Designing a minibinder against a Mycoplasmatota thioredoxin

The surface this binder covers is built around the Trp-Cys-Pro-Pro-Cys motif of a thioredoxin family protein from Mycoplasmatota. It takes in an exposed tryptophan, the start of a helix, a nearby charged stretch and a loop with accessible backbone. The binder, 90 residues long, meets it with several strands and its second helix.

Target sequence: MSVMLINTTKENIKNGLDSGIKILNFHASWCPPCKMLKPVLEELVEKQNIDIYRIDVDEDRDFAKEKQITSIPVTFIYKDGKEVTKLLGYMSYENLLNEINKIK

Starting binder: DFKEKVKRLLKELGLEAKEVSKVRLYFETVYRDKGERRTYRVFVRLKEDGSFEVYFLSKSGEPWILGEFWDVEELLHYLRWAVEVMRKNQ

Every structure and binding outcome here is predicted, and none is measured. Each step makes two mutations in the parent sequence, the best design so far, and is compared with that parent.

1. What happens with alanine in place of Ser60, in a loop, and phenylalanine in place of Trp64, on strand 5? Predicted affinity increases sharply, and both mutations carry forward. Phe64 keeps the tryptophan's partners, target Trp30, Val57, Ile69, Thr70 and Ile72, while Ala60 rests against target Arg61, which serine only grazed. Binder Lys59 and Leu66 also pick up target Asp58 and Cys31. The smaller ring may let the strand settle more snugly, though either mutation could be responsible.

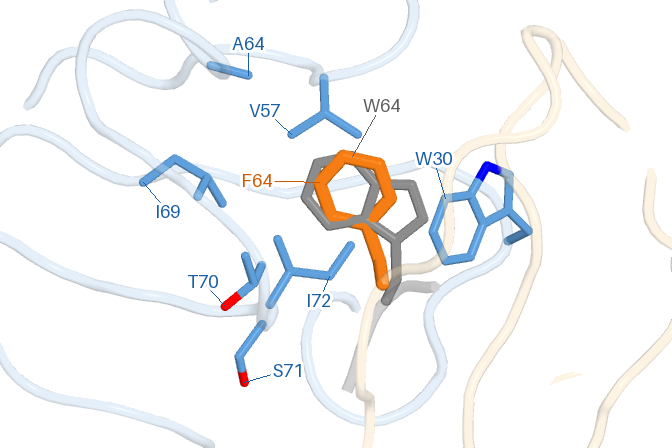
Phenylalanine in place of Trp64 near target Trp30, Val57 and Ile72, with the old side chain gray, the new one orange and target residues blue. Here and below, any dashes link polar atoms that lie close in one sampled model; some don't hold up in repeat predictions, and the text doesn't count them.

2. How about arginine in place of Phe56, on strand 4, and aspartate in place of Ala60? This is a poorer predicted binder, so the parent stays. Asp60 forms a salt bridge with target Arg61, but binder Glu62 loses its own, so the pairing merely moves. Arg56 still touches target Trp30, perhaps at the cost of partly burying a charge.

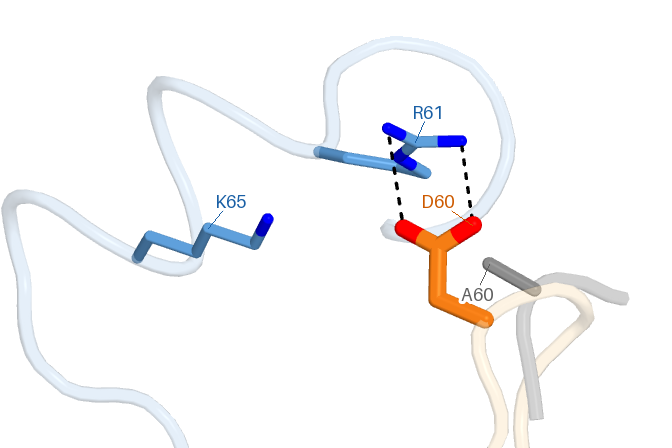
Aspartate in place of Ala60, with target Arg61 and Lys65.

3. Where do tryptophan in place of Ala60 and phenylalanine in place of Met86, on helix 2, leave the design? It ranks lower. Trp60 adds a hydrogen bond to the backbone of target Asp58, but Phe86 reaches only target Trp30, where flexible methionine also covered Pro32 and Lys35. Binder Phe64 slips off Trp30 too. Those losses seem to outweigh the additions.

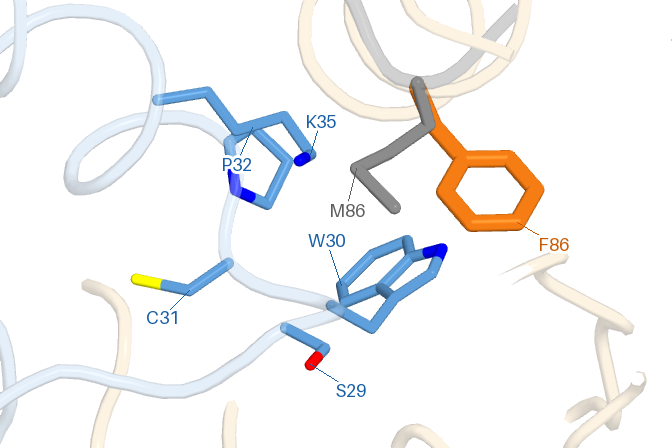
Phenylalanine in place of Met86, with target Trp30, Pro32 and Lys35.

4. What follows from isoleucine in place of Ser58, on strand 4, and phenylalanine in place of Val85, on helix 2? The predicted loss is large, and the complex cannot be modelled reliably. In the parent, Ser58 skims target Trp30 and Asp58, and Val85 sits against target Pro32 and Met36. Either larger side chain might crowd the interface.

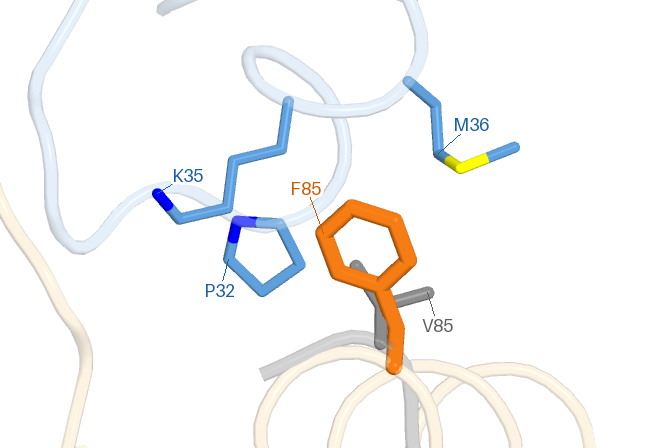
Phenylalanine in place of Val85, laid onto the parent's pose, with target Pro32, Lys35 and Met36.

5. And phenylalanine in place of Pro63 with histidine in place of Phe64, both on strand 5? Predicted affinity decreases steeply, with no dependable binding arrangement. Pro63 only brushed target Thr70, but Phe64 occupied the greasy patch between target Trp30 and Ile72. Polar histidine probably suits it poorly, although losing proline may also disturb the strand.

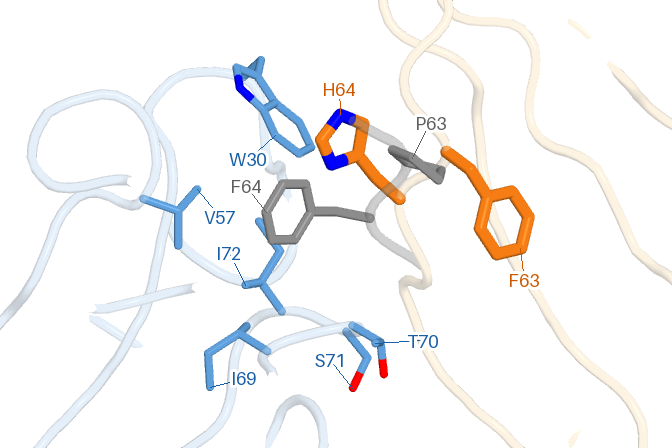
Histidine in place of Phe64 and phenylalanine in place of Pro63, with target Trp30, Thr70 and Ile72.

6. What comes of aspartate in place of Glu62, on strand 5, and valine in place of Ala82, on helix 2? The ranking is essentially level, and the parent is kept. The shorter acid still pairs with target Arg61. Val82 makes less contact with target Pro32 than alanine did, and gains and losses elsewhere appear to cancel.

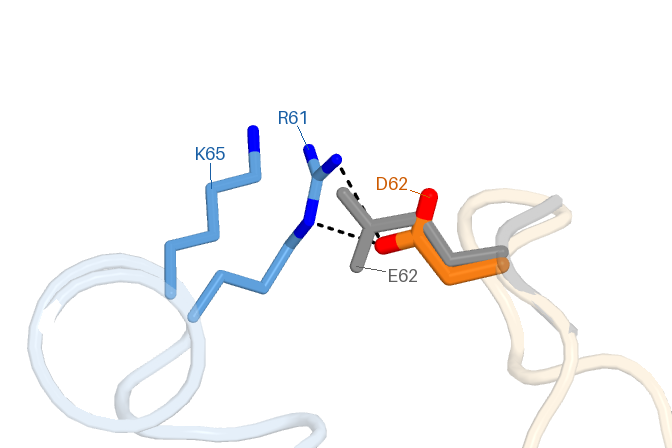
Aspartate in place of Glu62, with target Arg61 and Lys65.

7. How does the design fare with phenylalanine in place of Tyr31, on strand 2, and alanine in place of Phe56? It is a much better predicted binder and becomes the parent sequence. Phe31 still lies against target Ser29 and Trp30, Ala56 still touches Trp30, and binder Asn89 actually loses target Lys35. The contacts do not explain the gain, though shedding a hydroxyl and a ring might give Trp30 a less polar, less cramped seat.

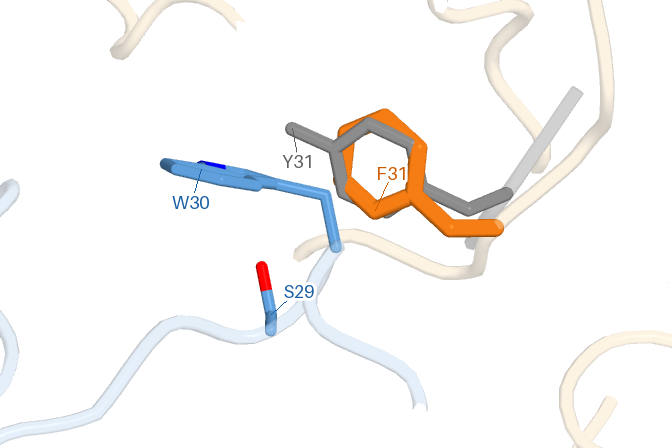
Phenylalanine in place of Tyr31, with target Ser29 and Trp30.

8. What about methionine in place of Ser58 and tryptophan in place of Ala82? The design ranks far lower, and its placement on the target is uncertain. Ala82 sat directly against target Pro32, probably leaving little room for an indole ring. Ser58, at the edge of target Trp30, is enlarged as in step 4, so either position could be at fault.

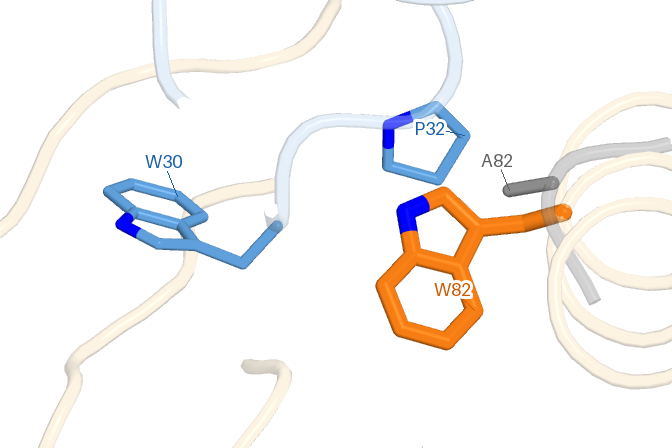
Tryptophan in place of Ala82, with target Trp30 and Pro32.

9. What results from tyrosine in place of Lys34, in a loop, and proline in place of Glu62? A heavy predicted loss. Lys34's salt bridge to target Glu59 gives way to a hydrogen bond with target Asp56, and Pro62 cannot hold target Arg61 and Lys65 as glutamate did. Lost charge pairing is a plausible cause, and proline may also strain the strand.

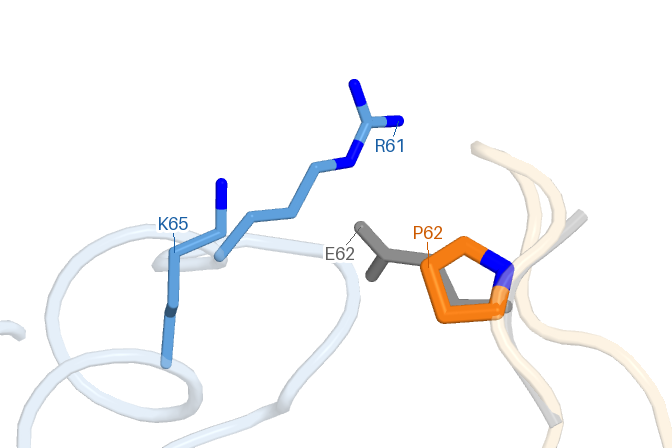
Proline in place of Glu62, with target Arg61 and Lys65.

10. What do leucine in place of Thr29, on strand 2, and phenylalanine in place of Tyr78, on helix 2, do? They bring a predicted gain, and both join the parent sequence. Phe78 settles against target Pro33, which tyrosine scarcely met, and binder Asn89 regains target Lys35. A plain ring plausibly suits the nonpolar proline. Position 29 makes no lasting target contact either way, so any effect there is probably indirect.

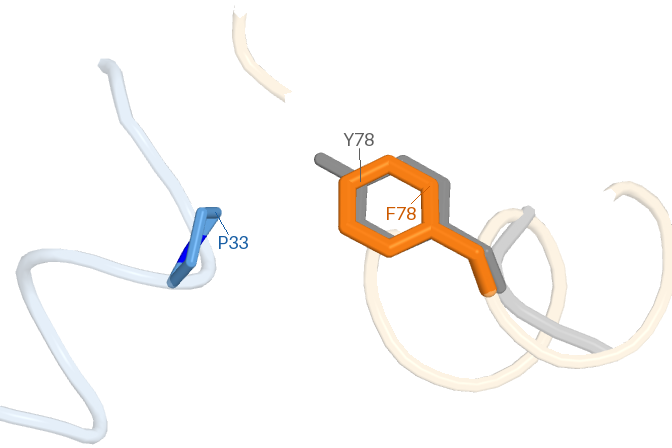
Phenylalanine in place of Tyr78, with target Pro33.

11. How do methionine in place of Ala60 and tyrosine in place of Leu66, on strand 5, compare? Predicted affinity decreases greatly. Met60 leaves target Arg61. Tyr66 gains a backbone hydrogen bond to target Ile72 but gives up leucine's packing against Cys31 and Ile72. Binder Tyr40 and Ile65 lose hydrogen bonds to target Trp30 and Ser71, suggesting that the sheet has shifted.

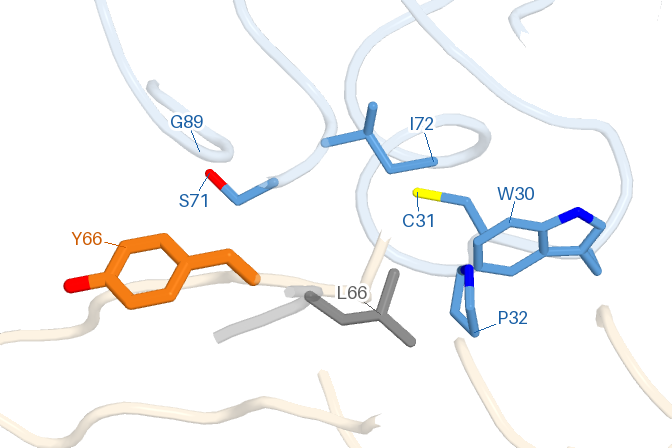
Tyrosine in place of Leu66, with target Cys31, Ser71 and Ile72.

12. What happens with phenylalanine in place of Leu66 and valine in place of Phe78? This is a far poorer predicted binder, with no trustworthy model of the complex. A ring may not fit leucine's space by target Cys31 and Ile72, and valine may be too short to cover target Pro33.

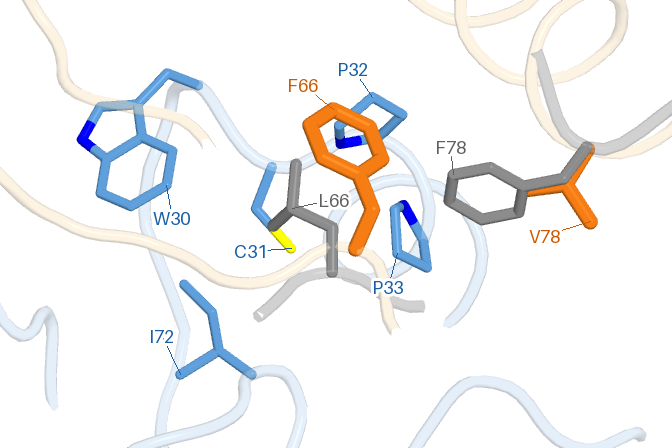
Phenylalanine in place of Leu66 and valine in place of Phe78, laid onto the parent's pose, with target Cys31, Pro33 and Ile72.

13. And valine in place of Trp81 with tryptophan in place of Asn89, both on helix 2? Predicted affinity hardly moves, and the parent stands. Val81 keeps target Met36 but lets go of Pro32 and Pro33. Trp89 only grazes target Lys35, asparagine's partner, and Pro39. That so much contact can go without penalty suggests some latitude here.

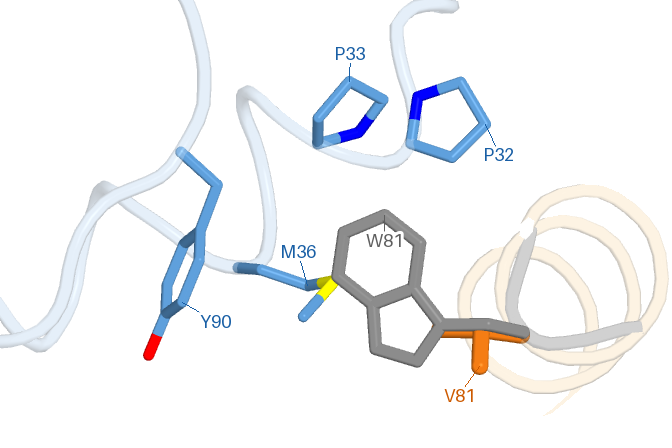
Valine in place of Trp81, with target Pro32, Pro33 and Met36.

14. What about tyrosine in place of both Leu66 and Phe78? The pair ranks much lower. Tyr66 spreads across target Trp30, Cys31, Pro32 and Pro33 but leaves Ile72, while Tyr78 draws back from Pro33. Binder Ile65 again loses its hydrogen bond to target Ser71. The wider contact apparently comes at the expense of the strand's fit.

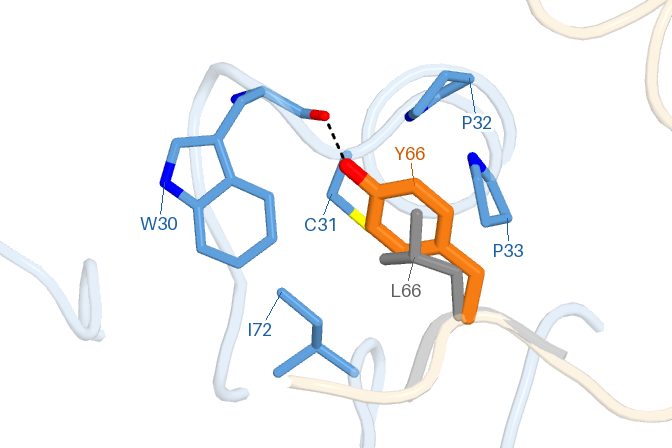
Tyrosine in place of Leu66, with target Trp30, Cys31, Pro32, Pro33 and Ile72.

15. Where does leucine in place of both Lys34 and Ala56 lead? To a large predicted loss. Leu34 cannot form lysine's salt bridge with target Glu59. Leu56 still touches target Trp30, but binder Tyr40 and Ile65 lose their hydrogen bonds to Trp30 and Ser71. Both the missing charge and crowding may contribute.

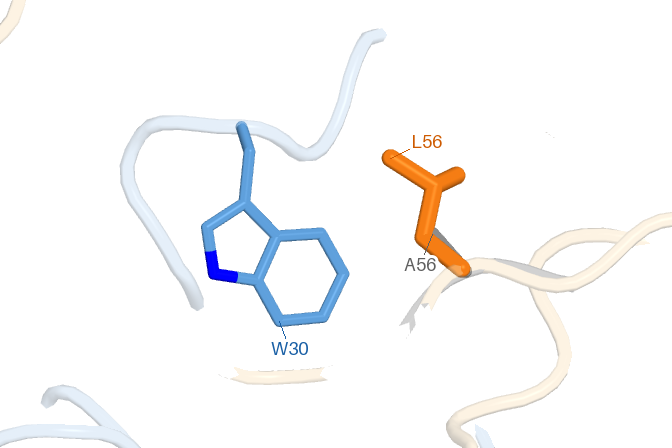
Leucine in place of Ala56, with target Trp30.

16. What comes of serine in place of Thr39, on strand 3, and alanine in place of Lys59, in a loop? The design ranks about the same and is not adopted. Position 39 stays clear of the target. Ala59 loses lysine's packing against target Asp58 but keeps the backbone hydrogen bond, so the side chain seems dispensable.

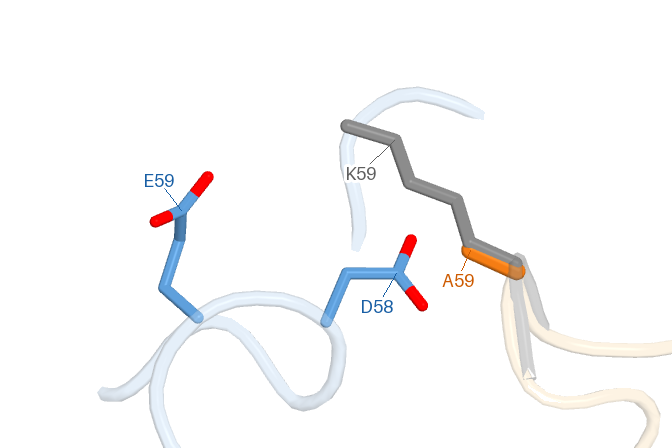
Alanine in place of Lys59, with target Asp58 and Glu59.

17. How does tyrosine in place of Leu66 fare alongside leucine in place of Phe78? Predicted affinity decreases sharply. Tyr66 moves from target Cys31 and Ile72 to Pro32, Pro33 and Met36, with a backbone hydrogen bond to Tyr90, and Leu78 trades target Pro33 for Tyr90. The binder appears to have slid, breaking its Lys34 salt bridge and the bond from Ile65 to target Ser71.

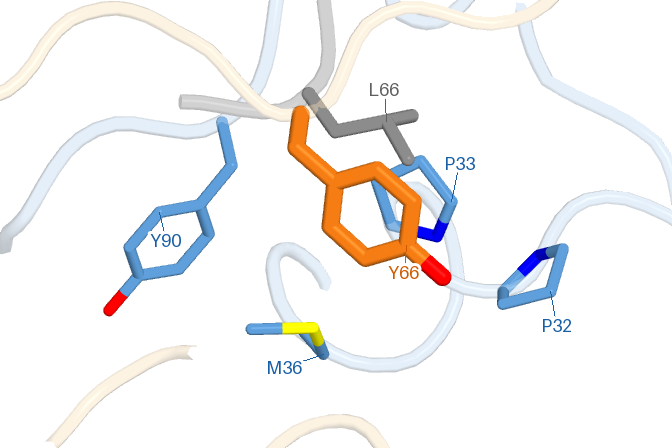
Tyrosine in place of Leu66, with the old binder laid onto the new pose, near target Pro32, Pro33, Met36 and Tyr90.

18. What follows from aspartate in place of Glu62 and tyrosine in place of Phe64? Predicted binding is about unchanged, so the parent remains. Asp62 pairs with target Arg61 and Lys65, and Tyr64 touches the same residues as phenylalanine. Both preserve the local chemistry, and the patch seems to have room for a hydroxyl.

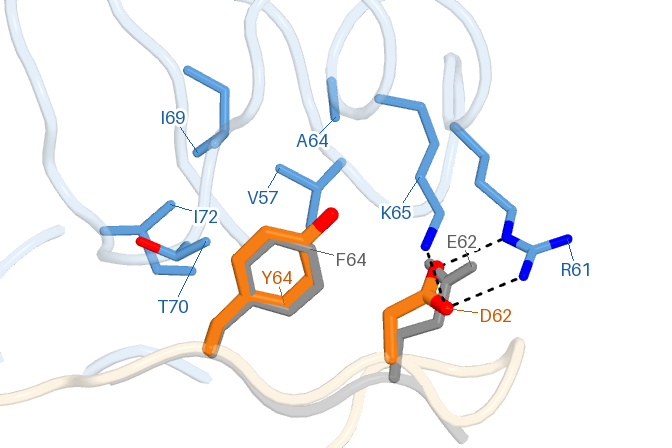
Tyrosine in place of Phe64 and aspartate in place of Glu62, with target Val57, Arg61, Lys65 and Ile72.

19. What do leucine in place of Tyr40, on strand 3, and tyrosine in place of Met86 do? They make a poorer predicted binder. Leu40 still touches target Trp30 but has no hydroxyl to bond with its backbone. Tyr86 keeps target Pro32 and Lys35 while losing Trp30. Both mutations thus appear to loosen the hold on that tryptophan.

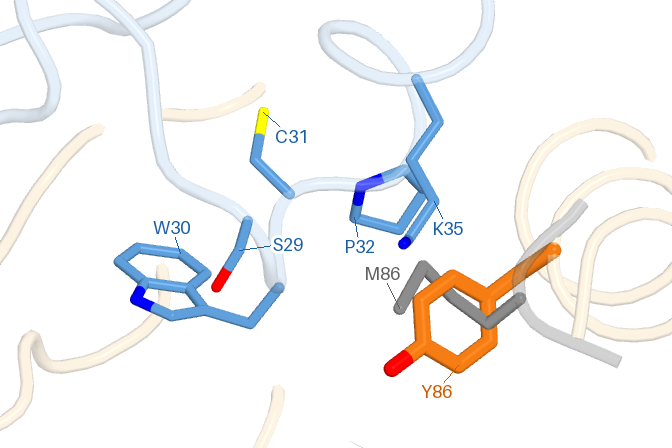
Tyrosine in place of Met86, with target Trp30, Pro32 and Lys35.

The best design is the one from step 10, which ranks far above the start and has a confidently predicted interface. It carries Leu29, Phe31, Ala56, Ala60, Phe64 and Phe78.

Final binder: DFKEKVKRLLKELGLEAKEVSKVRLYFELVFRDKGERRTYRVFVRLKEDGSFEVYALSKAGEPFILGEFWDVEELLHFLRWAVEVMRKNQ

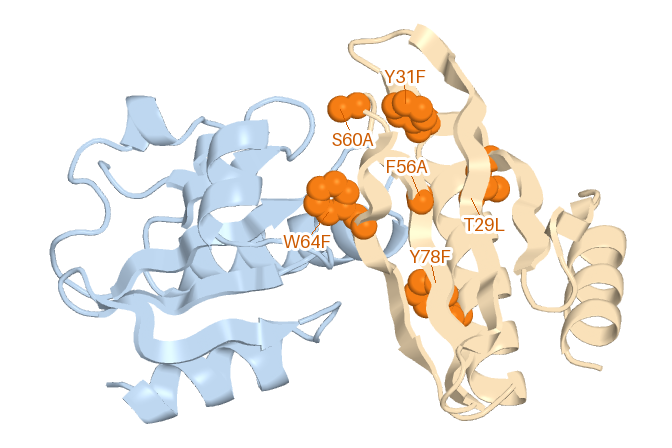
The whole final complex, with the target pale blue, the binder pale orange and side chains that differ from the start as orange spheres.

So what does this target want? Because the mutations come in pairs, each preference is an inference. The predictions favor surrounding target Trp30 with binder Phe31, a small Ala56, flexible Met86 and Tyr40, whose hydroxyl bonds to the target backbone. Along strand 5 they favor phenylalanine or tyrosine at 64 in the hydrophobic patch, Ile65 pairing with the backbone of target Thr70 and Ile72, and leucine at 66 against Cys31 and Ile72.

On helix 2, they favor phenylalanine at 78 over target Pro33 and compact side chains at 82 and 85 against Pro32. At the rim, they favor Lys34 facing target Glu59, and alanine at 60 with either acid at 62 facing target Arg61. Binder positions 39, 59, 81 and 89 look more forgiving.

The predictions weigh against rings at binder position 66, added bulk at 58 and 60, large aromatics at 82, 85 and 86, histidine at 64, and removing the charge at 34 or 62. Overall, they favor a close fit with backbone hydrogen bonds intact over larger side chains.